# Nanobody variants against an AbrB/MazE/SpoVT family protein

The target was an AbrB/MazE/SpoVT family DNA-binding domain-containing protein.

Target sequence: MPLTEEVTFKACLQKGNRVQVPKAVRWRFRLESNQVLRVMVCPVDVRMSWETFYGRMDKSGRITIPKLTLSLLQNRARQQTLTGAAMEVTLEPT

Starting nanobody, numbered sequentially: DVQLQESGGGLVQAGGSLRLSCAASGSTAFSRLAGWWRQAPGKEREFVARIKRSRYIELADSVKGRFTISIDSAENTLALQMNRLKPEDTAVYYCFAYLDGNYWGQGTQVTVSS

Here is the predicted structure of the unmutated complex.
Amino acid sequence: MPLTEEVTFKACLQKGNRVQVPKAVRWRFRLESNQVLRVMVCPVDVRMSWETFYGRMDKSGRITIPKLTLSLLQNRARQQTLTGAAMEVTLEPT
Amino acid sequence: DVQLQESGGGLVQAGGSLRLSCAASGSTAFSRLAGWWRQAPGKEREFVARIKRSRYIELADSVKGRFTISIDSAENTLALQMNRLKPEDTAVYYCFAYLDGNYWGQGTQVTVSS
């Protein structure tokens, strides 16, 4: 189902540059695997360095953050890796 | 390209009020994410208030019940109403917008005397 309103959740950045969309969010908004989502993301600790990308949710409900997007976020956080960091994730209507 | 300009800062006694305004050069500047951050001397810049899609508001715990954020679409301005000000609210306040990129204003000084 296409989103009709935005939804925000927190997720840890997993190895493989993935964030888990919570089961409650996926069910409430009837999100489907391979659905294209507009994703706005920021590390929670920074909260002032936002990036947006289009991604697809896999069968397990994970979205992979593109390498370029993650590099920009890491540089602004002055960290070599954000793996394990808490991320604020917003799925936006398109 | 978005340009942001803050105004309304100044010196105020504790318990007083100030209203900050942020004018934007683009008509849609505040349509995605807009907000206020502040930085006190010797501290990191910290979140104060934000509004997403002119609808979803979040305030930092330290300012809940005292500060209000709003957008005037006709004037293309973002406002921060600050009531019951405390000395710990003393900081440079920055307007922020995220649209096609991250945009910051130059900051306006707020000083709260006891």

All structures and binding effects were predicted from modelled complexes, not measured.

## 1. L33V

The CDR1 replacement L33V was predicted to be tolerated, with no clear gain, so the starting design remained the baseline. Leucine had rested against target W50, and valine touched both target W50 and M40. A shorter hydrocarbon side chain apparently served this hydrophobic patch equally well.

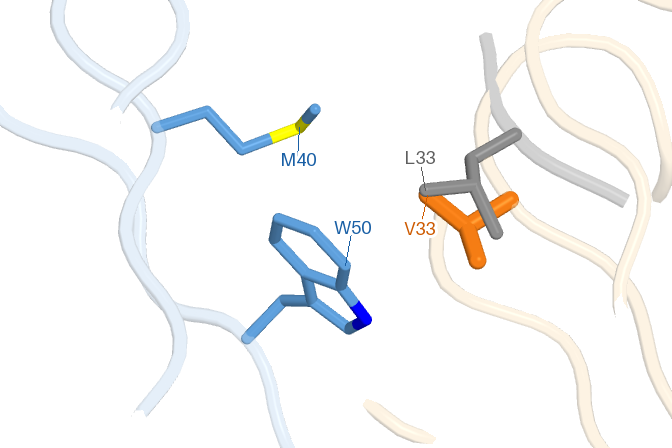
L33V beside target M40 and W50, with the old side chain gray, the new one orange and target residues blue. Here and below, any dashes link polar atoms that lie close in one sampled model; the discussion ignores those that don't recur across predictions.

## 2. L33T

L33T scored below the baseline and was dropped. The variant could not be placed reliably on the target. Threonine resembles the tolerated valine in shape, which suggested that its hydroxyl was unwelcome beside target W50.

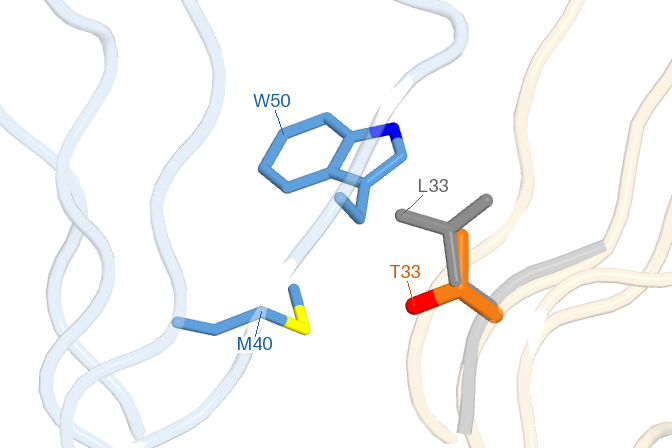
L33T, laid onto the earlier pose, with target M40 and W50.

## 3. R32E

Computed binding fell sharply with R32E in CDR1, and it was rejected. Although close to the like-charged target R38, the arginine had formed a salt bridge with target E92, hydrogen-bonded to target T52 and touched target M40. No dependable pose emerged for glutamate, which would plausibly repel E92.

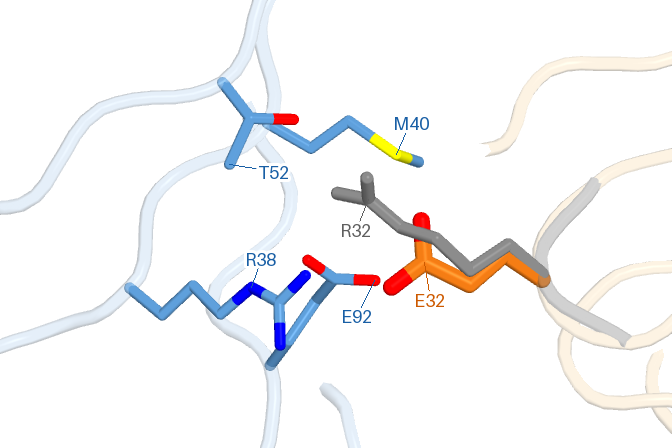
R32E, laid onto the earlier pose, with target R38, M40, T52 and E92.

## 4. L33F and F96I

Together, L33F and the CDR3 replacement F96I were predicted to be highly damaging and were discarded. Both original side chains had lain against target W50. Reshaping them may have spoiled that fit, but the variant's pose was uncertain and neither could be blamed individually.

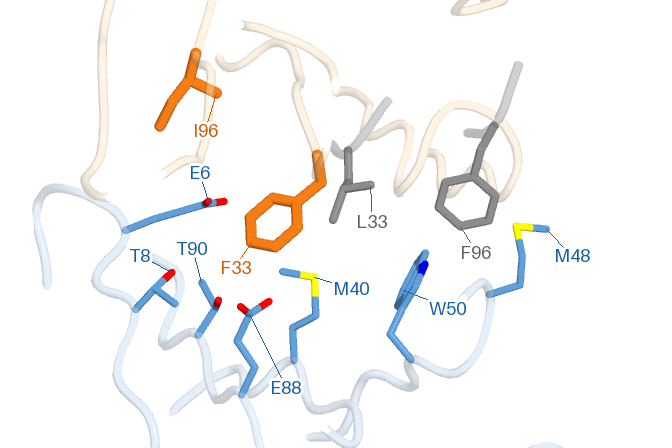
L33F and F96I with nearby target residues, including M40, M48 and W50.

## 5. R32L

R32L scored far below the baseline and was not kept. Its placement was again unreliable. Leucine offered hydrophobic bulk but could neither pair with target E92 nor hydrogen-bond to target T52. Taken with R32E, this implied that the position needed arginine's charge or hydrogen-bond donors.

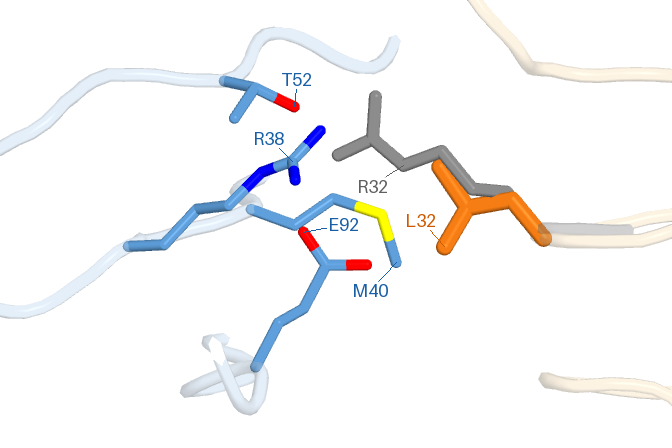
R32L, laid onto the earlier pose, with target R38, M40, T52 and E92.

## 6. R53N and Y98W

Combining R53N in CDR2 with Y98W in CDR3 lowered computed binding steeply, leaving the baseline unchanged. Binder R53 had touched target E6 and P93, while Y98 had contacted target M40, W50 and E51 and hydrogen-bonded to target T52. Tryptophan is bulkier and lacks tyrosine's hydroxyl, a possible cause, though no trustworthy pose was obtained.

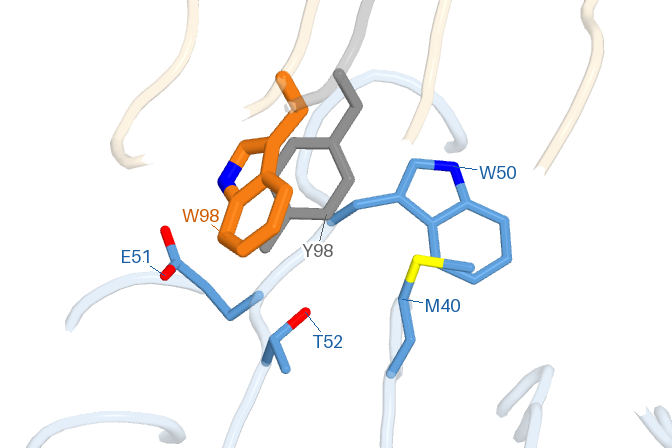
Y98W with target M40, W50, E51 and T52.

## 7. R50N and N102E

R50N in CDR2 with N102E in CDR3 was predicted to be severely damaging, and both were abandoned. Binder R50 had formed a salt bridge with target E88, and N102 a hydrogen bond to the backbone of target W50. Losing either could have mattered, but the new binding geometry remained unresolved.

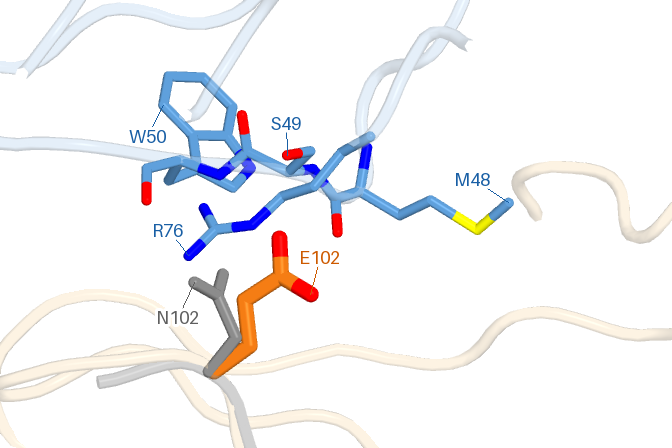
N102E, laid onto the earlier pose, with target M48, S49, W50 and R76.

## 8. K52L

The CDR2 replacement K52L was predicted to be advantageous and entered the baseline. Lysine had touched target E6 and hydrogen-bonded to target T8 and T90. Leucine kept only the E6 contact, while binder N102 gained one with target S49. The hydrogen bonds thus seemed dispensable, perhaps because an uncharged side chain was easier to shield from water against these strands.

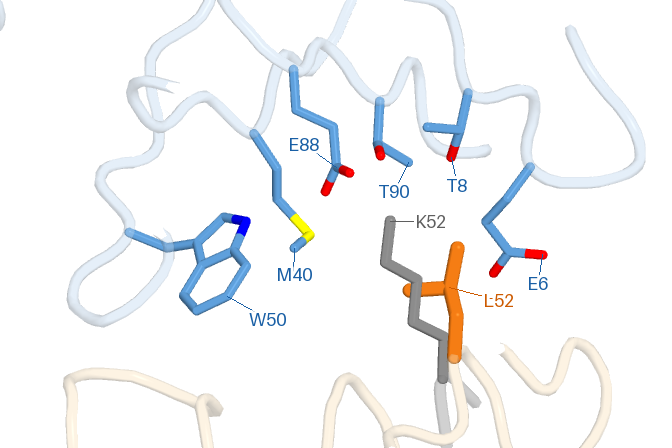
K52L with nearby target residues, including E6, T8 and T90.

## 9. R50H

Computed binding went down with R50H, which was set aside. Histidine only grazed target W50 and E88, and the salt bridge to E88 disappeared. That pairing apparently outweighed any repulsion between the arginine and target R47, and the shorter, largely neutral histidine could not reproduce it.

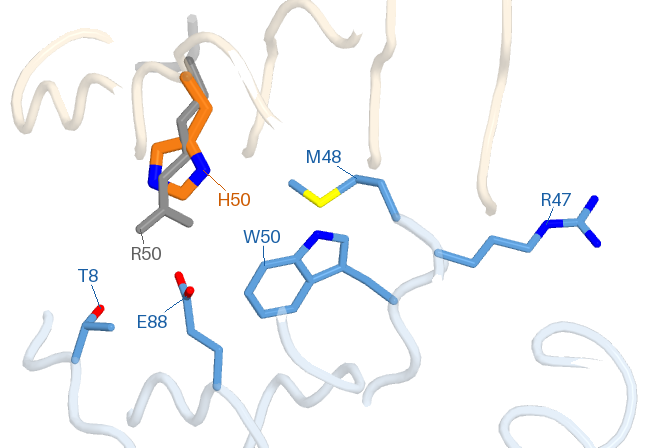
R50H with nearby target residues, including R47, W50 and E88.

## 10. L33V and Y56S

L33V combined with Y56S in CDR2 scored above the baseline, and both were carried forward. Valine preserved the contacts with target M40 and W50. Tyrosine had only brushed target E5 and E6, and serine made no lasting contact. Nearby, binder S54 gained a hydrogen bond to target E6 as binder R53 lost its salt bridge there. Valine's earlier neutrality hinted at a role for Y56S, but that replacement was never tested alone.

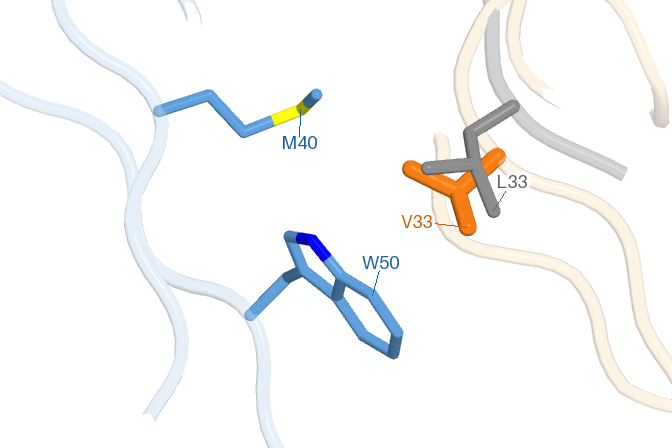
L33V with target M40 and W50.

## 11. R53Y and E58D

The CDR2 pair R53Y and E58D left computed binding essentially unchanged and was not adopted. Where arginine had scarcely reached target E6, tyrosine contacted target E6, M40, T90 and E92 and hydrogen-bonded to E92. Aspartate kept glutamate's salt bridge to target R47 but not to target K10, and binder S54 lost its hold on target E6. Gains and losses may have cancelled.

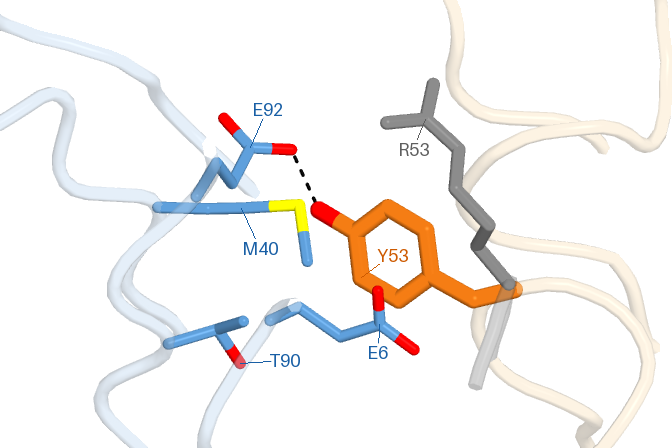
R53Y with target E6, M40, T90 and E92.

## 12. E58L and L99Q

Computed binding rose greatly with E58L and the CDR3 replacement L99Q, and this variant became the baseline. Glutamate had formed salt bridges with target K10 and R47 but sat near the like-charged target E88. Leucine instead settled against target M48, as did binder framework residue F47. Position 99 made no persistent contact before or after. Hydrophobic packing and relief of repulsion were plausible explanations, although the two replacements were not separated.

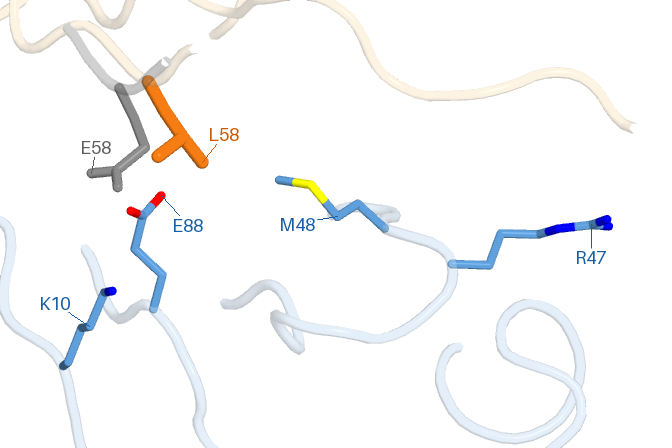
E58L with target K10, R47, M48 and E88.

## 13. R53K and Y98W

R53K with Y98W scored well below the baseline, by a wide margin, and was rejected. Lysine made only marginal contact with target E6, losing the backbone hydrogen bond. Tryptophan still covered target M40, W50 and E51, but the hydrogen bonds from binder positions 98 and 32 to target T52 vanished. Both variants carrying Y98W had fared badly, though each also altered position 53.

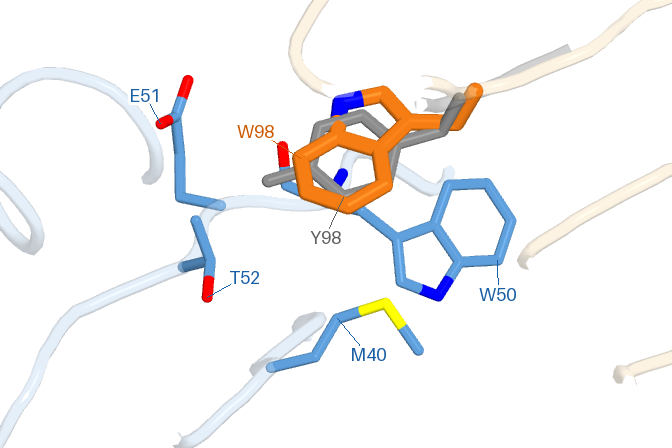
Y98W with target M40, W50, E51 and T52.

## 14. V33T and S54T

V33T paired with S54T in CDR2 was predicted to be very damaging and was not retained. No credible pose was found. Threonine again brought a hydroxyl to the position facing target M40 and W50, echoing round 2. The added methyl at binder position 54 may also have disturbed serine's hydrogen bonds to target E6.

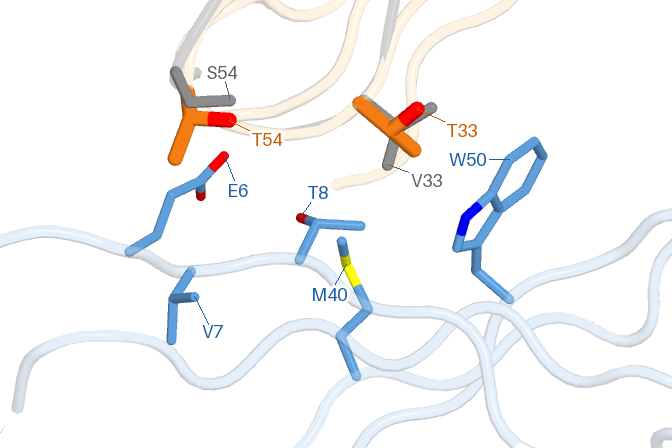
S54T and V33T, laid onto the earlier pose, with target E6, V7, T8, M40 and W50.

## 15. V33G and Y98K

With V33G and Y98K, computed binding dropped heavily, so the baseline stood. Both original residues had contacted target M40 and W50. Glycine removed one side chain and lysine put a charge in place of an aromatic ring, probably stripping this patch of its partners, though the variant could not be positioned with confidence.

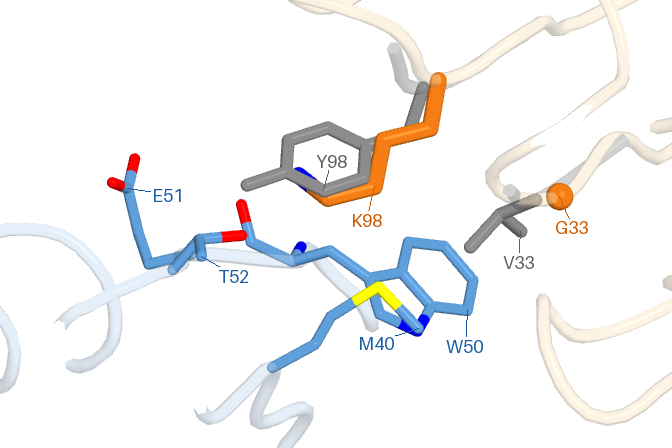
Y98K and V33G, laid onto the earlier pose, with target M40, W50, E51 and T52.

## 16. L52D

L52D scored far below the baseline and was discarded. Leucine had rested on target T8, whereas aspartate held no stable contact, and binder S54 lost a hydrogen bond to target E6. With leucine outscoring both lysine and aspartate, the site appeared to prefer a nonpolar residue, and nearby target E6 and E88 may have further penalized an acid.

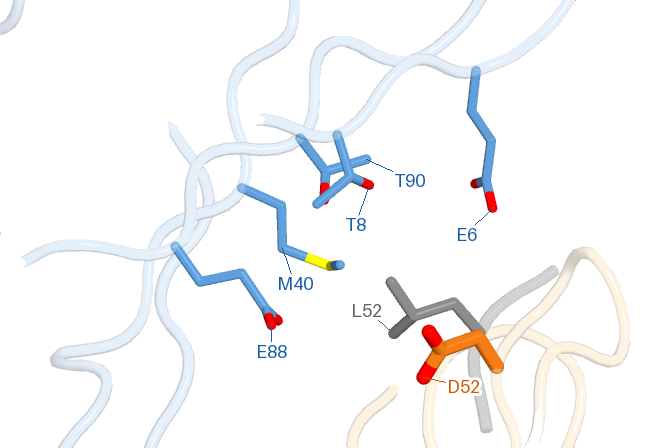
L52D with nearby target residues, including E6, T8 and E88.

## What the predictions favored

The best design came from round 12. It carried L33V, K52L, Y56S, E58L and L99Q, had a confidently modelled interface and scored far above the start.

Final sequence: DVQLQESGGGLVQAGGSLRLSCAASGSTAFSRVAGWWRQAPGKEREFVARILRSRSILLADSVKGRFTISIDSAENTLALQMNRLKPEDTAVYYCFAYQDGNYWGQGTQVTVSS

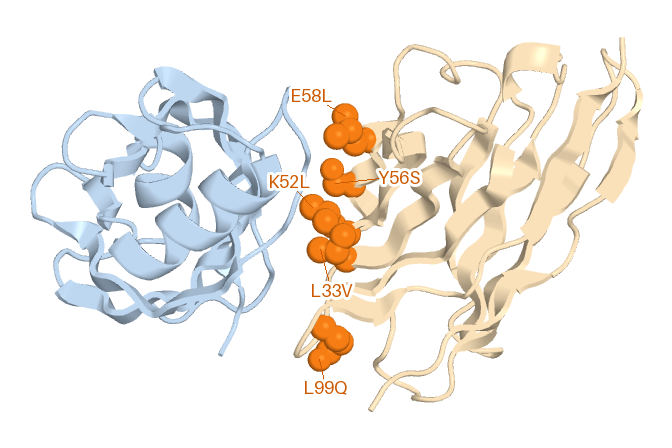
The final complex, with the target pale blue, the binder pale orange and side chains differing from the start as orange spheres.

The predictions favored hydrophobic cover for target M40 and W50, supplied by valine or leucine at binder position 33 and by Y98, with F96 and W37 also against W50. Leucine suited binder position 52, beside target T8, and the best design placed L58 and F47 against target M48.

Around this core, the models favored arginines at binder positions 32 and 50, pairing with target E92 and E88. Binder R32 and Y98 hydrogen-bonded to target T52, R53 and S54 held target E6, and framework E44 formed salt bridges with target R47 and R78.

The clearest things to avoid were glutamate or leucine at binder position 32, threonine at 33, histidine at 50 and aspartate at 52. Replacing Y98 also looked risky, although it was only ever changed alongside another residue.